Mutating a nanobody against the thioesterase YigI

The target was the medium/long-chain acyl-CoA thioesterase YigI from Pseudomonadota.

Target sequence: MEQRNAADLLRPRHERFRETVRESFAAQGLMRTLGASLGLVEPGIVEIAYSADPAFCQQHGFMHAGLATAVLDTACGYAALTLAAAGDDVLTAEFKVNFLRPATQPQFLARGRVIRAGRLLSVVEGDVLGFGHAGGQQDGIIRMQATMALLSREQPGD

Starting nanobody (both chains numbered sequentially): QVQLVESGGGLVQAGGSLRLSCAASGNRSYFIAMGWYRQTPGSQRELVATIIVLGDPNAGNTNYVDSVKGRFTISGDNAKNTVYLQMSSLKPEDTAVYYCNLLRRPPPRGPLKNYWGQGTQVTVSS

Co-folded model of the target and the binder:
Amino acid sequence: MEQRNAADLLRPRHERFRETVRESFAAQGLMRTLGASLGLVEPGIVEIAYSADPAFCQQHGFMHAGLATAVLDTACGYAALTLAAAGDDVLTAEFKVNFLRPATQPQFLARGRVIRAGRLLSVVEGDVLGFGHAGGQQDGIIRMQATMALLSREQPGD
Amino acid sequence: QVQLVESGGGLVQAGGSLRLSCAASGNRSYFIAMGWYRQTPGSQRELVATIIVLGDPNAGNTNYVDSVKGRFTISGDNAKNTVYLQMSSLKPEDTAVYYCNLLRRPPPRGPLKNYWGQGTQVTVSS
């Protein structure tokens, strides 16, 4: 049996995986409305940055926790998509989130990272960090563990 | 290896202007945000301005400390991996060493790190 060099098996299945993610991101109304920026797109890793905006704050002036969840779900889904076959899609099957502190920071980074890529399911983790405040510190806002379902384009249509 | 090269500091009279520049070496795909902090002797470094450089820095994702809003403008030039701080209506209390900051993820899976320039002195005389 040949020894595999990568224990996590984070290898893209086609050469245009970065473009696939970038095109999908550019087409998203939510990300455009938020003014979010797509950053790193590598096999099994995707980052999305965004800024605080009063339009997306809850009643006490903190950025809404649901928004951070939506951005992180997007980053996690795209992380799984980088490892999918050409033309395949990804849907979130489930996630659990922990809210670690209020989103009071001016800027945020959502990071999705594949833990394990299976044939039908990928296990992904992610977090949102808040930054851009005094001292250059970064604060954990939310963490997520998610399962992403891989959808083949050639699935039967019955 | 990341290097930050700062320029543009100096002595200026109150009410004057200066423009700071910070050029970062390295692959900008791993850059998250850049900014400026300032420090006086005996104090902690304090935020002045930040800009998200991940993606298009002209998308307007900037942040400023209240004391400089309306007077300072941060901007980026992604072709040069450079950020600028245009400082106008300078006051003696703006006197400090100004440090460029880069928030970056060492490739491909490193923890986020802050990188700091050597600092450039800005002195505003009354």

All structures and binding outcomes here came from computational predictions, not experiments.

1. For L to N at position 54 (CDR2) with R to Y at position 105 (CDR3), the predicted binding verdict was strongly unfavorable. L54 had rested on target strand residues S37, L38 and G39, while R105 had touched target L40 and formed a salt bridge with E47. The mutant could not be placed reliably, so losing nonpolar packing and a charge pair was only a plausible explanation.

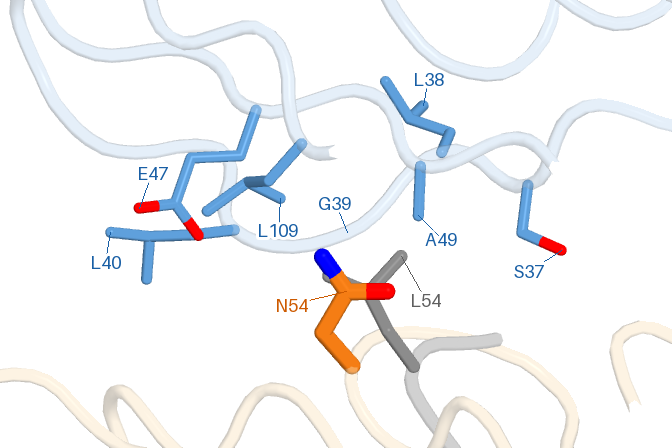
L to N at position 54 near target S37, L38 and G39, with the old side chain gray, the new orange and target residues blue. Each close-up shows one of several predicted models, with close polar atoms joined by dashes; the discussion ignores those that don't recur across predictions.

2. Next came L to F at position 54 with P to M at position 108 (CDR3), and predicted binding improved. F54 kept the leucine's contacts and also reached target A49 and L109, as a broad ring could on a nonpolar strand surface. Position 108 made no consistent contact either way, so F54 was the likelier contributor, though it was not isolated. This became the baseline.

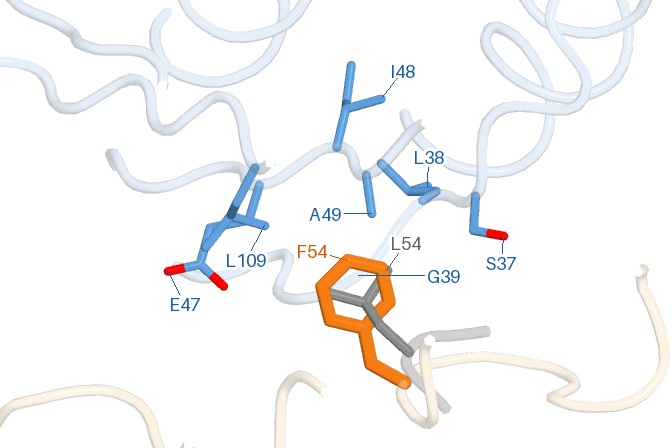
L to F at position 54, with target S37, L38, G39, A49 and L109.

3. With G to L at position 110 and L to E at position 112 in CDR3, the binder was predicted to fall far short of the baseline. The backbone hydrogen bond from G110 to target R111 disappeared. E112 formed a salt bridge with that arginine but gave up the leucine's packing on target L109 and F131. The charge pair apparently could not repay those losses.

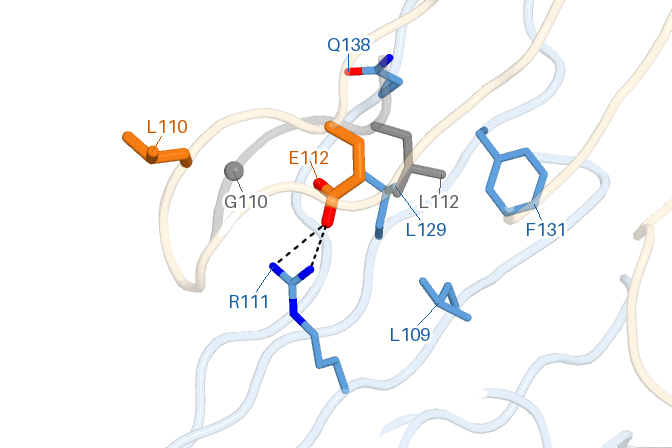
G to L at position 110 and L to E at position 112, with target L109, R111, L129 and F131.

4. Looking at I to M at position 32 (CDR1) with G to Q at position 110, the computed verdict was very unfavorable. M32 kept target L109 and added F131, but Q110 only grazed target R111, without the glycine's hydrogen bond. Both replacements of G110 had now lost that bond, suggesting that the loop needed glycine's backbone freedom, although neither was tested alone.

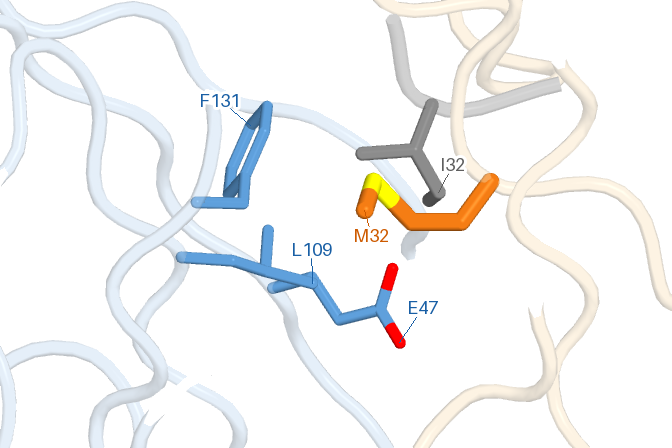
I to M at position 32, with target E47, L109 and F131.

5. The consequence of A to F at position 33 (CDR1) with R to Y at position 109 (CDR3) was better predicted binding. A33 had touched only target F131, whereas F33 also covered A49, Q107 and F108. The binder's R109 had paired with target E125 but lay near the positive R113 and R143; Y109 packed against target R111 and R113. Fuller packing and less repulsion could both have helped, and both mutations entered the baseline.

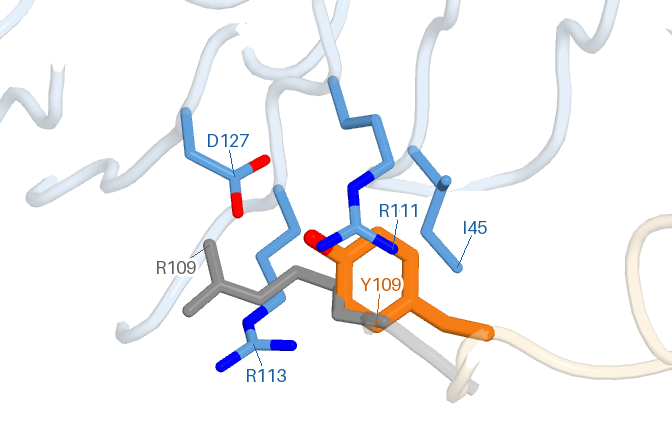
R to Y at position 109, with target R111, R113 and D127 and the old binder laid onto the new pose.

6. Carrying G to F at position 35 (CDR1) and M to P at position 108, the binder outperformed the baseline in the prediction. G35 had no lasting contact, while F35 lay against target F131 and G132, probably filling empty space. The binder's Y37 also gained a hydrogen bond to the target G132 backbone, and T50 one to target Q107. The restored proline stayed off the target, like the methionine. Both mutations were kept.

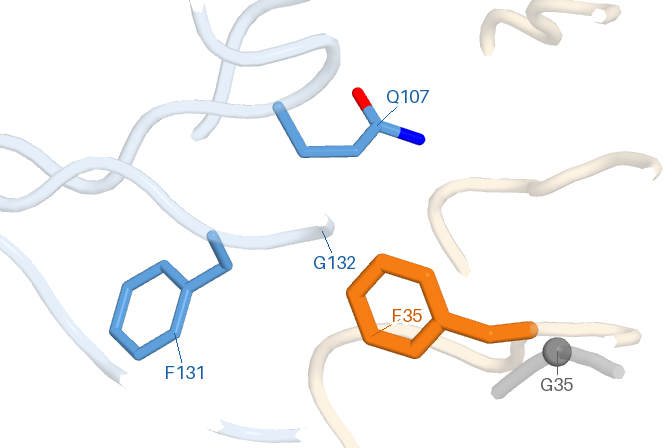
G to F at position 35, with target Q107, F131 and G132.

7. On F to D at position 33 with L to N at position 103 (CDR3), the modelled verdict was strongly unfavorable, and no reliable complex emerged. Both original side chains had packed on target F131, with F33 also spanning A49 and Q107 through L109. Burying a charge and an amide on this largely nonpolar patch would presumably have cost hydration with little return.

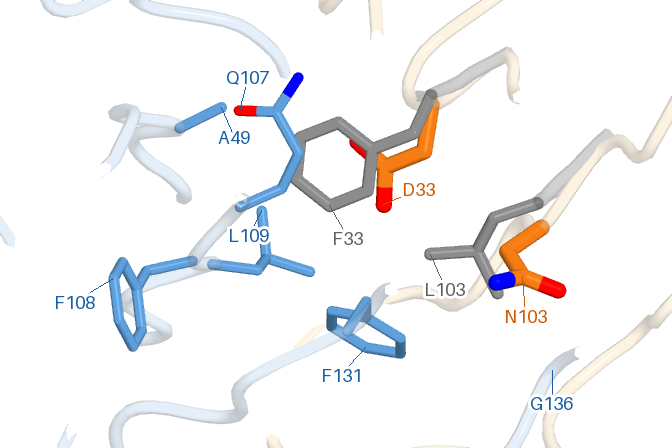
F to D at position 33 and L to N at position 103, laid onto the earlier pose with target A49, L109 and F131.

8. When F to L at position 54 was paired with L to F at position 103, predicted binding worsened. F54 had covered target G39, L40, E47, A49 and L109; leucine reached only S37 and G39. F103 kept target F131 and added G136, but the binder's W116 lost target G135. Either thinner coverage at 54 or crowding at 103 might have been responsible.

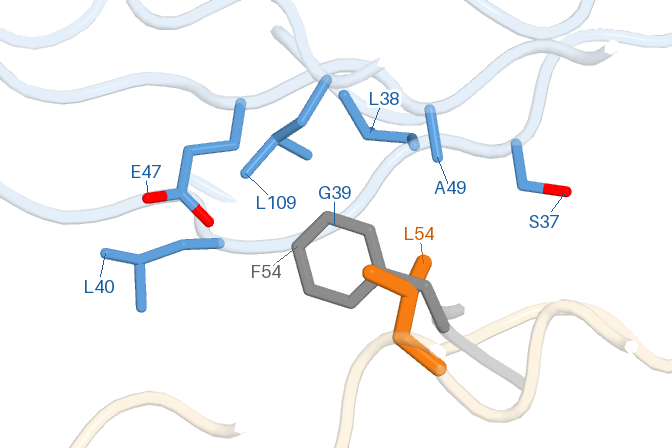
F to L at position 54, with target S37, G39, L40, A49 and L109.

9. With I to G at position 52 (CDR2) and F to L at position 54, the binder was predicted to roughly match the baseline, which stayed unchanged. G52 lost the isoleucine's packing on target A49 and Y50 and merely brushed Q107, while L54 retreated to target S37 through G39. The contacts did not explain this tolerance, but it cast suspicion on F103 in the previous mutant.

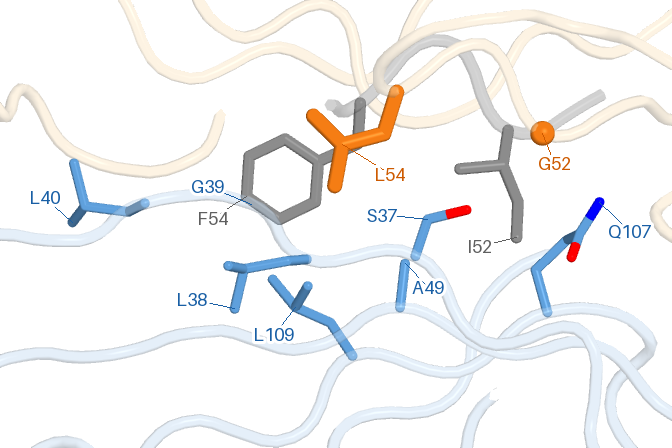
I to G at position 52 and F to L at position 54, with target S37, L38, G39, A49 and Q107.

10. For L to M at position 103 with L to Q at position 112, the predicted verdict was unfavorable. M103 still touched target F131. Q112 traded packing on target L109 and F131 for a hydrogen bond to R111. As with glutamate, a polar contact seemed a poor substitute for covering that hydrophobic surface, though methionine could have contributed.

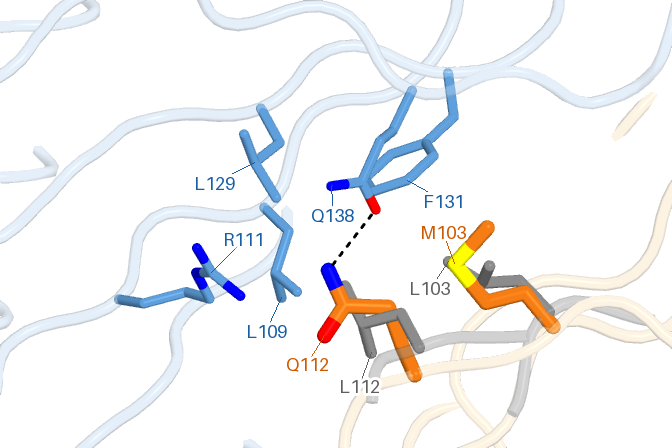
L to M at position 103 and L to Q at position 112, with target L109, R111 and F131.

11. After I to Q at position 51 (CDR2) and F to V at position 54, predicted binding held about level, and the baseline stood. Position 51 only skimmed target Q107 with either residue. V54 retained just target G39, so the ring's wider reach appeared dispensable in this background.

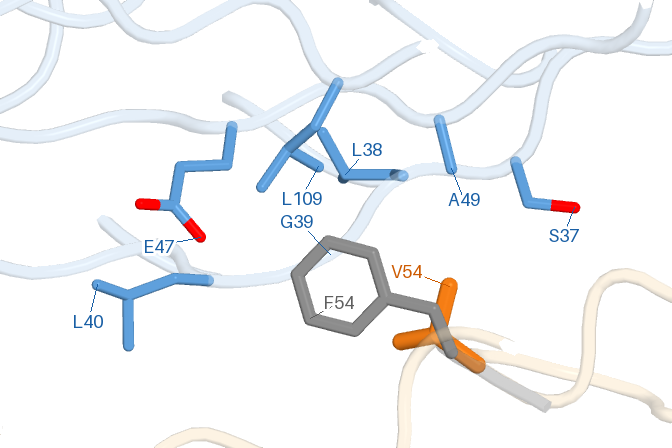
F to V at position 54, with target G39, L40, E47, A49 and L109.

12. With R to L at position 105 and N to H at position 114 (CDR3), the binder underperformed the baseline in the model. R105 had formed a salt bridge with target E47, despite the like charge of target R111 nearby; L105 hardly reached L40 or E47. H114 still touched target G136 but lost the asparagine's hydrogen bond to its backbone. Either missing polar contact could have mattered.

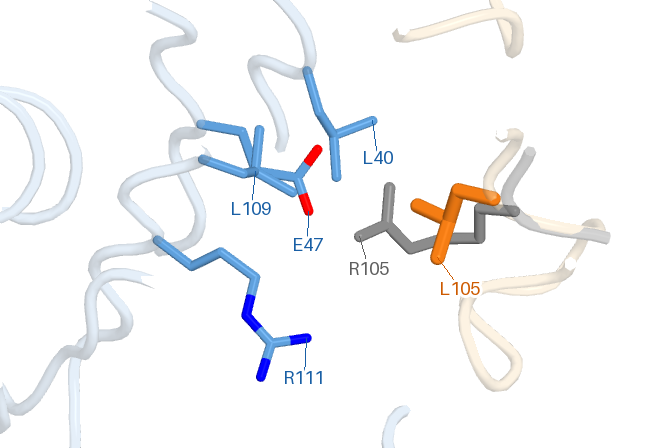
R to L at position 105, with target L40, E47 and R111.

13. Looking at F to H at position 35 with T to I at position 50 (CDR2), the computed verdict was heavily unfavorable. The smaller, more polar H35 no longer held target F131 and G132. I50 still packed on target P106 and Q107 but lacked the hydroxyl for hydrogen bonding to Q107. The binder's Y37 also lost its bond to target G132, suggesting a wider loosening.

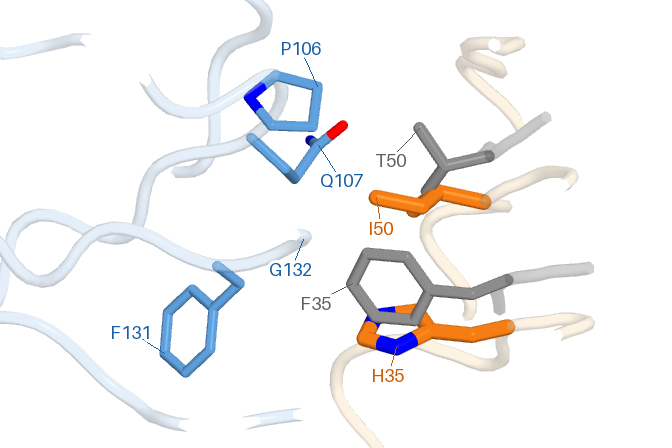
F to H at position 35 and T to I at position 50, with target P106, Q107, F131 and G132.

14. The effect of I to V at position 52 with L to A at position 103 was much worse predicted binding. V52 kept target A49 but lost Y50. A103 still touched target F131, while the binder's F33 and F35 lost target F108 and G132, respectively. Since glycine had been tolerated at 52 in another pairing, the likelier cause was a gap left by shrinking L103.

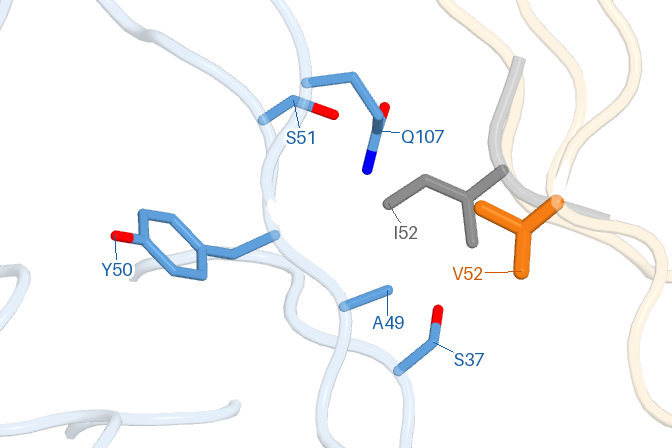
I to V at position 52, with target A49, Y50 and Q107.

15. With F to W at position 33 and T to N at position 50, the binder was predicted to trail the baseline badly. W33 touched the same target residues as F33, while N50 lost target P106 and the hydrogen bond to Q107. The binder's F35, I52 and F54 each lost a contact too, so the larger ring may have displaced its neighbors, although N50 could equally have been responsible.

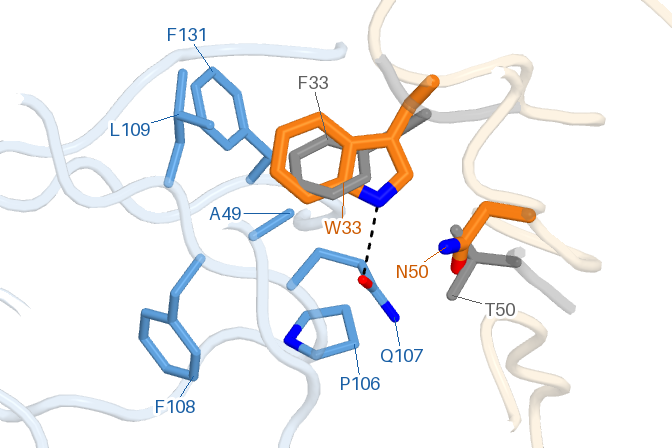
F to W at position 33 and T to N at position 50, with target A49, P106, Q107, L109 and F131.

The best design was mutant 6, with a confidently modelled interface and far better predicted binding than the start. It carried A to F at position 33, G to F at position 35, L to F at position 54 and R to Y at position 109.

Final sequence: QVQLVESGGGLVQAGGSLRLSCAASGNRSYFIFMFWYRQTPGSQRELVATIIVFGDPNAGNTNYVDSVKGRFTISGDNAKNTVYLQMSSLKPEDTAVYYCNLLRRPPPYGPLKNYWGQGTQVTVSS

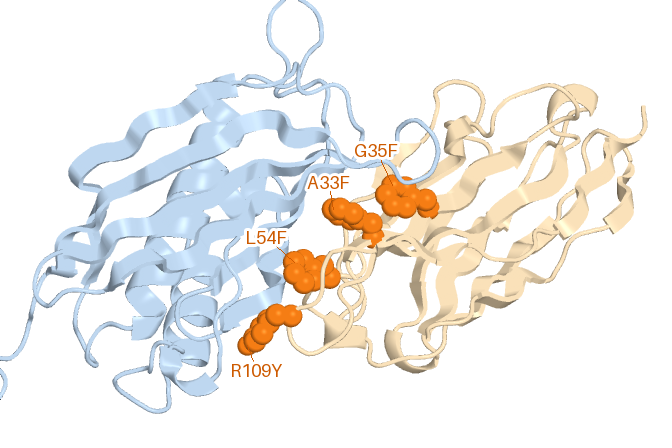
The final complex, with the target pale blue, the binder pale orange and side chains differing from the start as orange spheres.

Overall, the predictions favored close nonpolar coverage of target F131, L109 and A49, using phenylalanine at binder positions 33 and 35 and leucine at 103 and 112. Around that core they favored T50 hydrogen bonding to target Q107, R105 pairing with target E47, N114 bonding to the target G136 backbone, and glycine at 110. Binder Y109, which ended up against target E42, accompanied a gain. Position 54 accepted several hydrophobic sizes, and 51, 52 and 108 looked more forgiving.

Since mutations came in pairs, these preferences remained inferences. The predictions argued against putting polar or charged side chains on the hydrophobic core, resizing F33 or L103, and trading nonpolar packing for a polar contact with target R111.